# A helical minibinder against a bacterial cupin domain

The binder covered a surface made mostly of loops: a proline-rich stretch, an acidic turn and a largely nonpolar patch near the C terminus, with a few strand residues between them. This surface belonged to the target, an (S)-ureidoglycine aminohydrolase cupin domain-containing protein from Gammaproteobacteria.

Target sequence: MTGQTFKVLPETCLQPVPSRLIPKSSFTSDRSNELTSSFFDAEDGSVNAGIWECPPCKMHIPSYPVNEMMTIIAGRLIITNSEGNQESFGPGEVLFVSKGSEMTWQITEHLRKYYMTAN

Starting binder, 83 residues: SPYDFDADAIRAMNVEQLEAAREETIEDLLALRRRLRAVEEAMAADPGGEDAEELEERRQYLLIRIRVTRNKLMFIRFVLASL

This is the structural model for those sequences.
């Protein structure tokens, strides 16, 4: 993989592909528009960055599998931690989730976010 | 389909199967990246050569396969972490 520098824009899309992180039963419709548009993936999959989109859904995550920094481009994400504390994130806001965290994700408006994950 | 993976099959796996699938998927990523490098090197060695269109089609296919495989790896990690 050759190193490079490039400007990342919300419209930057190398080639969106379906993502399957959210169980189908968590959506309010039969068609999922959960998509990933990657702009960096380490060769062994240890570090990944891109844009993720997802329609409204709610799911419990017993243990987050990676460390992840997220920047919300559009939509709204509500996270409830294991203690029941709830926090809402909208456009322009940045959040970090550490590996092993227990939480409930609720997407209330079609979400678009930059992500960077480290295993 | 080269544009997706069987999420239901992965969800049905036990821990040992998931761990094996994770390692196999990492190896698949490494192999796809080697193939992509070889195609890109061939294109750079003879720009506009007789095979240029075929090489570009192969490059695009490999890029899609890599992205789908990366999504599969992340999915396996989520399933493992939920057990």
């Amino acid at each position: 993989m050759t190193g490079q520098t490039f400007k990342v824009l919300p419209e930057t899309c190398l080639q969106p592909v379906p993502s399957r992180l959210i169980p189908k039963s968590s959506f309010t419709s039969d068609r999922s528009n959960e998509l990933t548009s990657s702009f960096f993936d380490a060769e062994d999959g240890s570090v990944n960055a891109g844009i993720w989109e997802c329609p409204p859904c709610k799911m419990h995550i017993p243990s987050y599998p990676v460390n992840e920094m997220m920047t919300i481009i559009a939509g709204r994400l509500i996270i409830t931690n294991s203690e029941g504390n709830q926090e809402s994130f909208g456009p322009g806001e940045v959040l970090f989730v550490s590996k092993g965290s227990e939480m409930t994700w609720q997407i209330t408006e079609h979400l678009r976010k930059y992500y960077m994950t480290a295993n | 389909s080269p544009y997706d993976f069987d999420a239901d099959a992965i969800r049905a796996m036990n821990v040992e199967q998931l761990e094996a699938a994770r390692e196999e998927t990492i190896e698949d990523l490494l192999a796809l990246r080697r193939r992509l490098r070889a195609v890109e090197e061939a294109m750079a060695a003879d720009p506009g050569g007789e095979d240029a269109e075929e090489l570009e089609e192969r490059r695009q296919y490999l890029l899609i396969r890599i992205r789908v495989t990366r999504n599969k790896l992340m999915f396996i990690r989520f399933v493992l972490a939920s057990l």

The binder's N-terminal loop and helix 1 met target Arg20 and Pro23, helix 2 faced the acidic turn from Asp41 to Asp44, and helix 3 ran across the site. All structures were predicted, and each mutation's effect was read from computed interface scores rather than measured. Every step was compared with the template, the best design up to that point.

## Step 1: Arg77→Asn

Arg77→Asn, in helix 3, was inferior by the score. The arginine had hydrogen-bonded to the backbone of target Gly45 and rested against Asn119. The variant could not be placed reliably, perhaps because asparagine was too short to reach these partners.

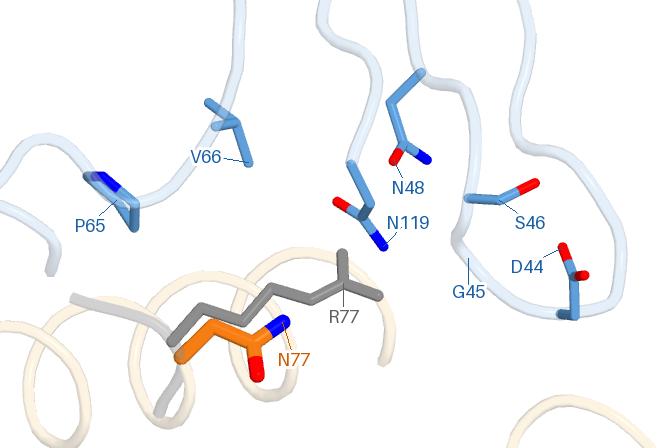
Arg77→Asn near target Gly45 and Asn119, with the old side chain gray, the new one orange and target residues blue. Here and below, any dashes link polar atoms that lie close in one sampled model; the description keeps to bonds found in a majority of the models.

## Step 2: Arg33→His

Arg33→His, in helix 2, proved far superior by the score and became the template. Histidine kept the contact with target Glu43 but gave up those with Asp41, including a backbone hydrogen bond. Elsewhere, binder Gln60 gained a hydrogen bond to target Gln15. These changes did not readily explain so large a gain.

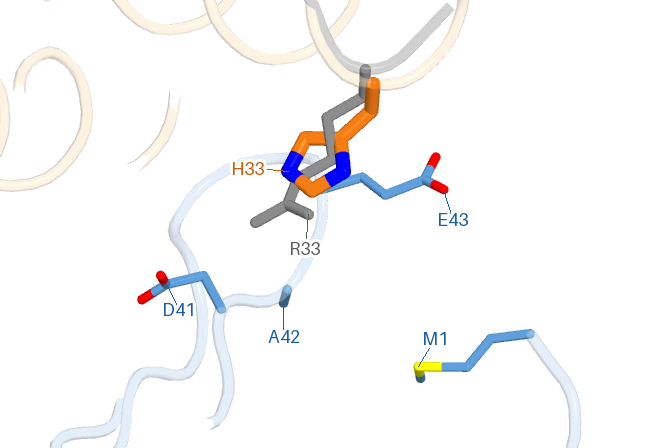
Arg33→His beside target Asp41 and Glu43.

## Step 3: Arg11→Met and Arg70→Trp

Together, Arg11→Met and Arg70→Trp scored as far inferior. Arg11 in helix 1 had only grazed the target, whereas Arg70 in helix 3 had formed a salt bridge with target Asp41 and lain against Asn48. No dependable model of the complex emerged, and the two effects could not be separated.

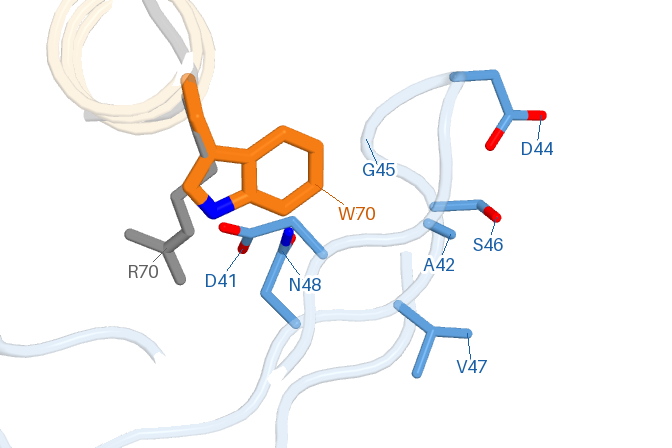
Arg70→Trp laid onto the template's pose, near target Asp41 and Asn48.

## Step 4: Tyr3→Arg

Tyr3→Arg left the score essentially unchanged and was not kept. In the N-terminal loop, a glancing contact with target Pro18 gave way to a hydrogen bond to the Pro16 backbone, possibly worth little so near a chain end.

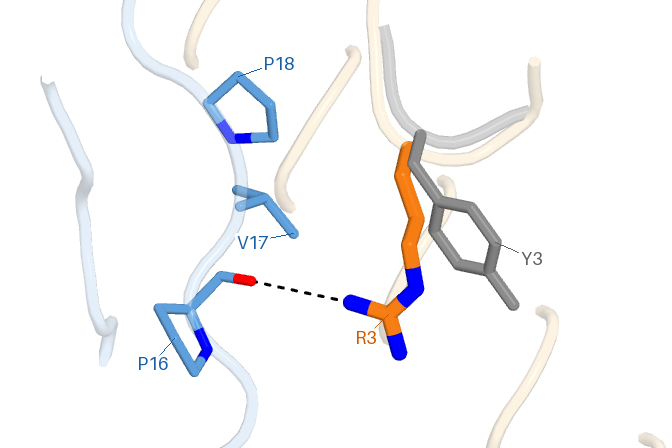
Tyr3→Arg alongside target Pro16 and Pro18.

## Step 5: Arg70→Gly

Arg70→Gly scored level with the template, which stayed in place. The salt bridge to target Asp41 and the contact with Asn48 disappeared, while binder Ile66 settled against Asp41. The bridge therefore seemed dispensable.

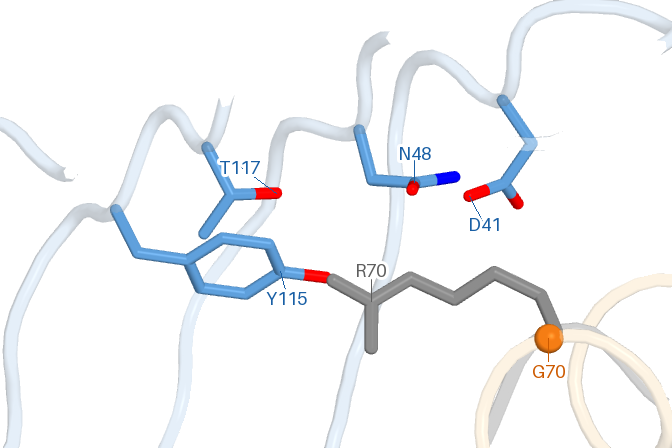
Arg70→Gly with target Asp41 and Asn48.

## Step 6: Arg70→Tyr

By the score, Arg70→Tyr was far inferior, and the binder's position became uncertain. Since glycine had been tolerated, losing the bridge to target Asp41 was an unlikely cause. More probably a rigid ring could not fit where flexible arginine had, which would also suit the tryptophan result.

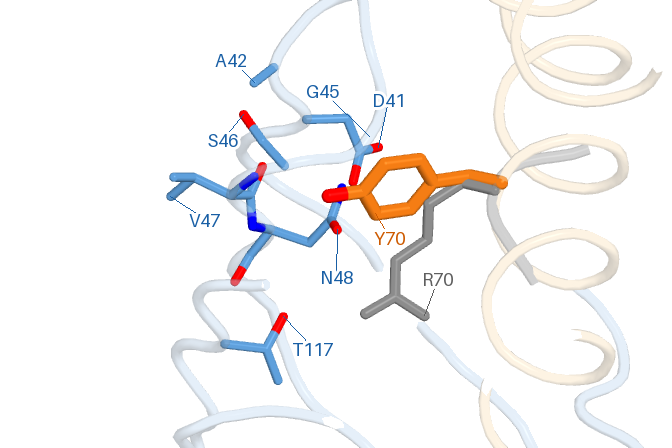
Arg70→Tyr overlaid on the template's pose, among target Asp41, Gly45 and Asn48.

## Step 7: Ile66→Phe

Ile66→Phe, one turn away in helix 3, was also far inferior by the score. Isoleucine had made no persistent target contact in the template, and the variant yielded no trustworthy complex. The ring may have crowded the acidic turn, though no contacts established this.

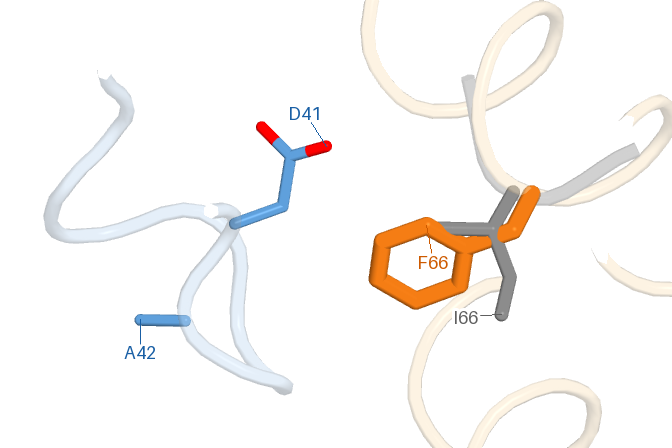
Ile66→Phe placed on the template's pose, next to target Asp41 and Ala42.

## Step 8: Phe5→Met

With Phe5→Met the score was comparable, and the template stood. Methionine lay against target Arg20 as the ring had, suggesting that either nonpolar side chain could serve in this loop.

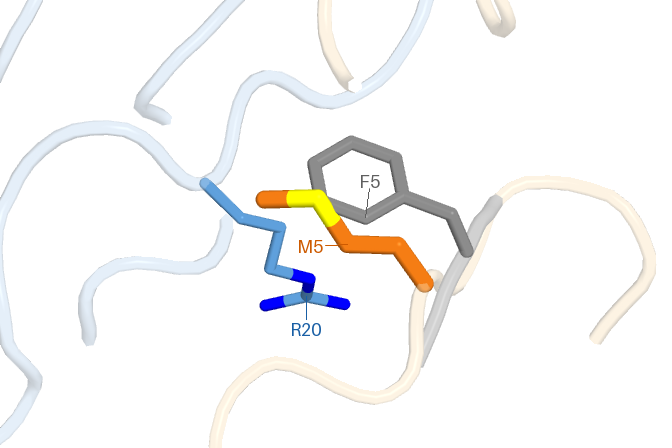
Phe5→Met against target Arg20.

## Step 9: Arg37→Ser and Arg77→Phe

The pair Arg37→Ser and Arg77→Phe came out far inferior by the score. Serine in helix 2 lost the salt bridge to target Glu43. Phenylalanine touched target Pro65, Val66 and Asn119 but could not replace arginine's hydrogen bonds to Gly45 and Asn119. Either polar loss could have contributed.

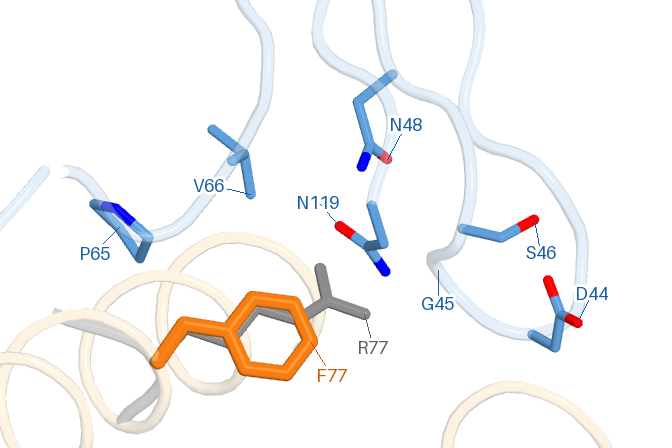
Arg77→Phe among target Gly45, Pro65, Val66 and Asn119.

## Step 10: Asp4→Gly

Asp4→Gly made no appreciable difference to the score and was set aside. It removed the N-terminal loop's salt bridge to target Arg20, a pairing that may have added little in competition with water.

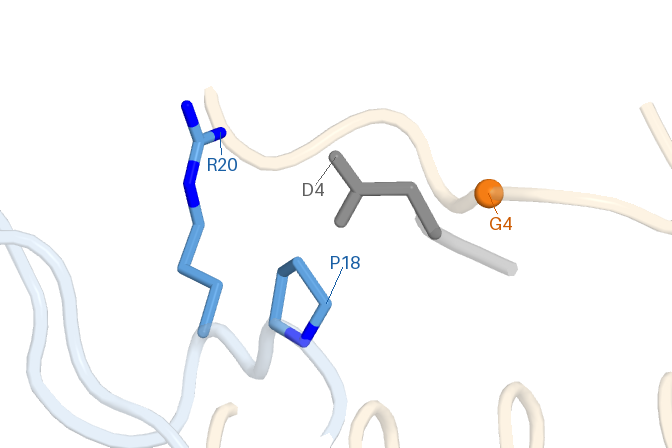
Asp4→Gly near target Pro18 and Arg20.

## Step 11: Ile26→Phe and Arg77→Lys

Combining Ile26→Phe with Arg77→Lys gave a far inferior score. Phenylalanine in helix 2 preserved the contact with target Asp44. Lysine retained the charge and the hydrogen bond to target Asn119, but missed the Gly45 backbone. This hinted at a need for arginine's branched guanidinium group, although the added bulk at position 26 could also have been responsible.

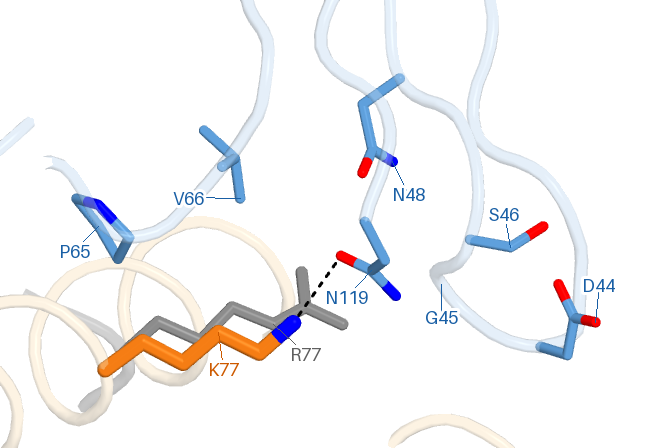
Arg77→Lys with target Gly45, Pro65 and Asn119.

## Step 12: Phe75→Trp

Phe75→Trp, in helix 3, scored as inferior. Phenylalanine had covered target Arg20 and Leu21, while tryptophan held only Leu21. The larger indole apparently matched this loop less well.

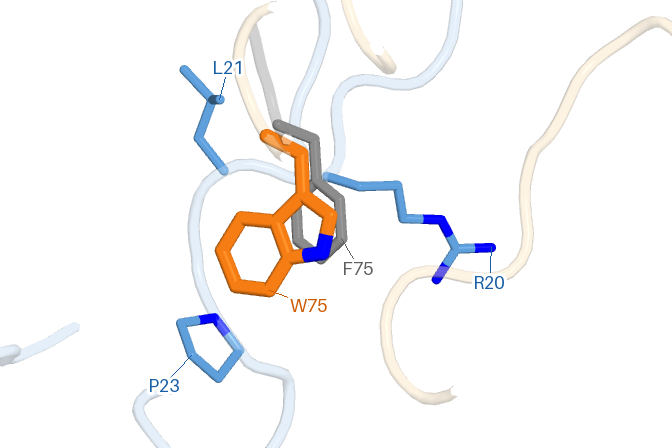
Phe75→Trp beside target Arg20 and Leu21.

## Step 13: Leu30→Arg

Leu30→Arg was on a par with the template and was not adopted. Leucine in helix 2 had leaned on target Glu43 and Asp44, which arginine merely brushed. Despite the complementary charge, no salt bridge formed.

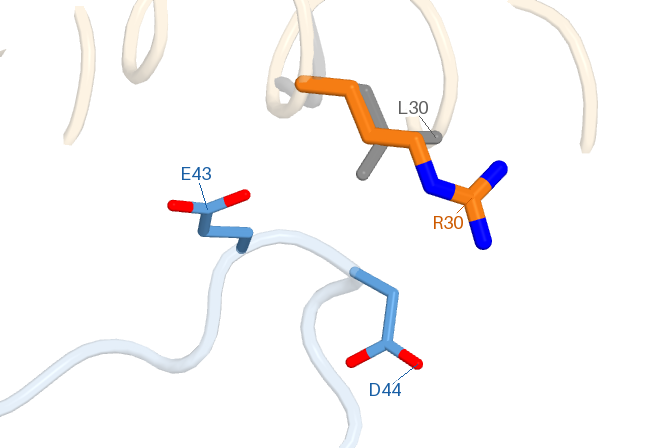
Leu30→Arg facing target Glu43 and Asp44.

## Step 14: Leu29→Lys

The score hardly moved with Leu29→Lys, so leucine stayed. It had scarcely reached the acidic turn from helix 2, whereas lysine made a salt bridge with target Asp41 and hydrogen bonds to the Ala42 and Glu43 backbones. The cost of desolvating these groups, or hydrogen bonds lost at target Gln15, may have offset the gain.

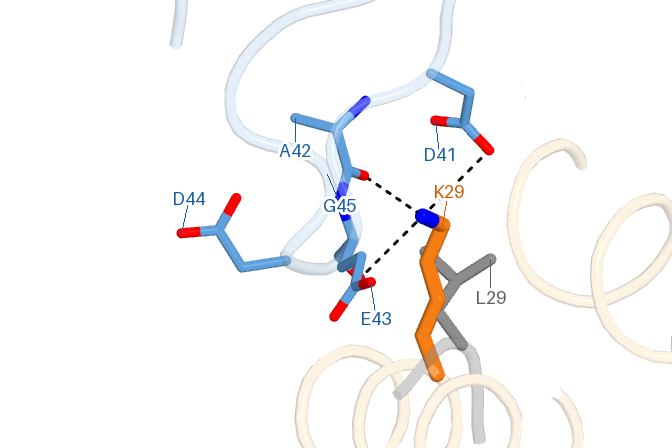
Leu29→Lys at target Asp41, Ala42 and Glu43.

## Step 15: Arg67→Gly

Arg67→Gly was superior by the score and was carried forward. This helix 3 arginine had hydrogen-bonded to target Gln15 and touched Val17 and Ser38. Glycine only skimmed Val17, while binder Leu63 gained a contact with target Leu14. Glycine usually destabilizes helices, so the lost bulk may have compensated by easing the fit, but the contacts left the reason open.

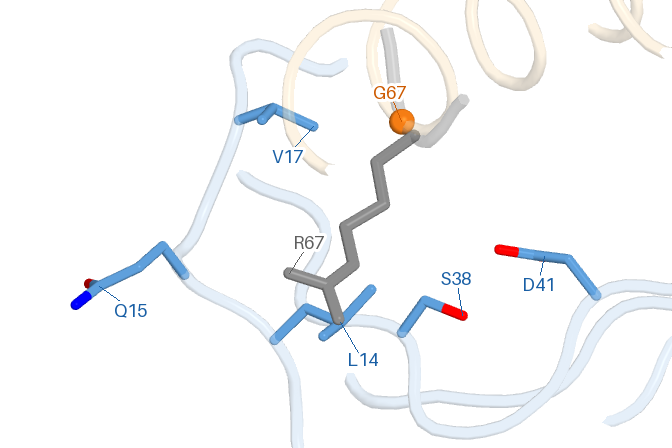
Arg67→Gly near target Gln15, Val17 and Ser38.

## Step 16: Arg11→Glu and Phe78→His

Arg11→Glu with Phe78→His earned a superior score, and both entered the template. Where arginine had just grazed target Pro23, glutamate lay against Pro23 and Lys24 and hydrogen-bonded to the Lys24 and Ser25 backbones and the Ser25 side chain. In helix 3, His78 kept target Pro65 but exchanged Leu21, Ile61 and Tyr64 for Ile22 and Pro23. This step alone could not apportion the credit.

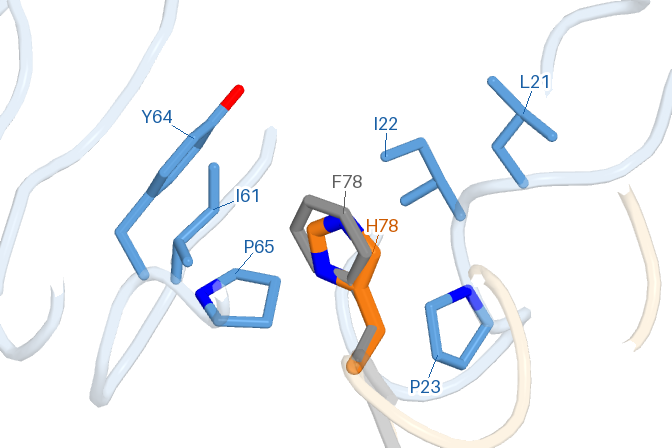
Phe78→His among target Leu21, Ile22, Pro23, Tyr64 and Pro65.

## Step 17: Leu30→His and Arg77→Leu

Leu30→His plus Arg77→Leu was inferior to the new template by the score. Histidine maintained the contacts with target Glu43 and Asp44. Leucine touched target Pro65 but forfeited the hydrogen bonds to Gly45 and Asn119, making it the likelier, though unproven, cause.

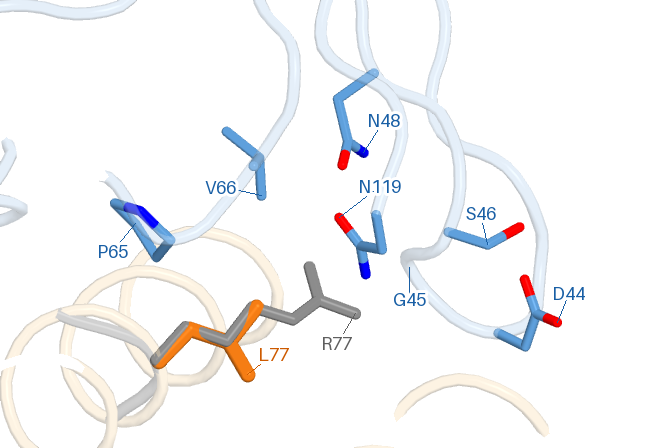
Arg77→Leu near target Gly45, Pro65 and Asn119.

## Step 18: His33→Phe

His33→Phe scored about equally, and histidine was retained. Phenylalanine kept the contact with target Glu43 and added Asp41. With two rings performing alike and arginine having trailed histidine, shape seemed to matter more here than hydrogen bonding.

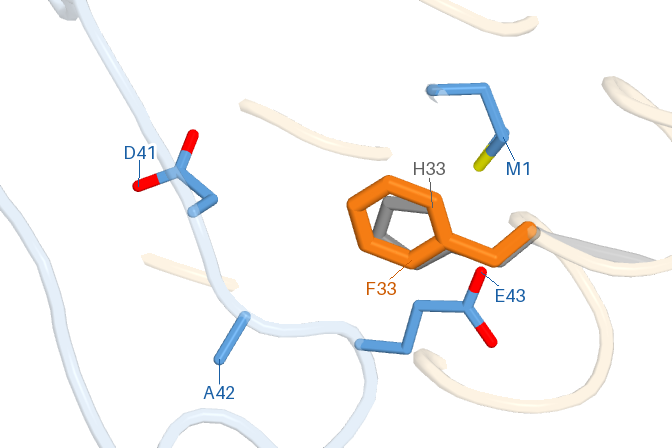
His33→Phe against target Asp41 and Glu43.

## Step 19: Glu11→Arg

The reversion Glu11→Arg was inferior by the score. The hydrogen bonds to target Lys24 and Ser25 vanished, and the return of binder Asp4's salt bridge to target Arg20 did not compensate. Because His78 remained, this isolated a contribution from Glu11, whose carboxylate plausibly capped the start of a short target helix.

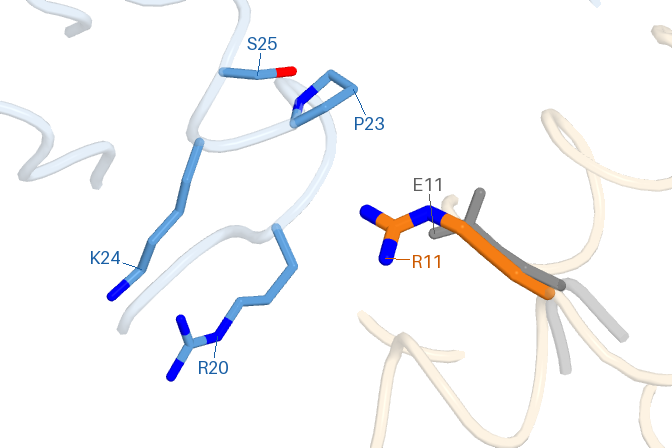
Glu11→Arg beside target Pro23, Lys24 and Ser25.

## The final design and what the target favored

The best design came from step 16 and carried Arg11→Glu, Arg33→His, Arg67→Gly and Phe78→His. It was far superior to the start by the score, with a confidently predicted interface.

Final sequence: SPYDFDADAIEAMNVEQLEAAREETIEDLLALHRRLRAVEEAMAADPGGEDAEELEERRQYLLIRIGVTRNKLMFIRHVLASL

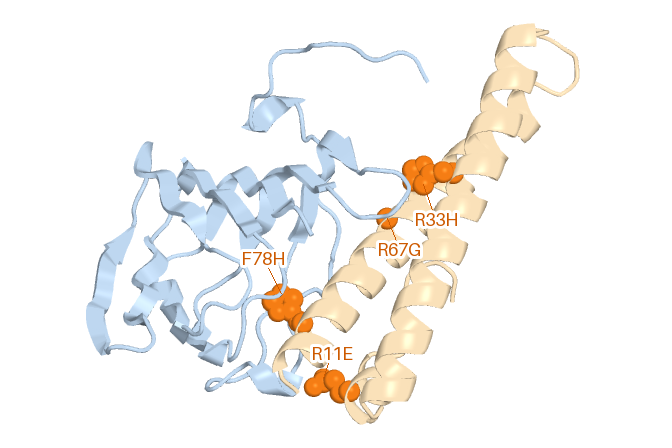
The final complex, with the target pale blue, the binder pale orange and side chains differing from the start as orange spheres.

The predictions favored two polar anchors on the binder, both reaching target backbone: arginine at 77 for Gly45 and Asn119, and glutamate at 11 for Lys24 and Ser25. Every variant lacking Arg77 was inferior, though only asparagine was tested alone. Between the anchors, binder Met74, Phe75 and His78 covered the nonpolar surface around target Leu21, Pro23 and Pro65, with phenylalanine preferred to tryptophan at 75 and the separate value of His78 unresolved.

Facing the acidic turn, the models favored a ring at binder position 33, and the best design kept Arg37's salt bridge to target Glu43. Extra positive charge at 29 or 30 brought no predicted benefit, and the salt bridges from 4 and 70 appeared optional. The middle of helix 3 seemed chiefly to need room: the predictions preferred glycine to arginine at 67 and argued strongly against aromatic side chains at 66 or 70.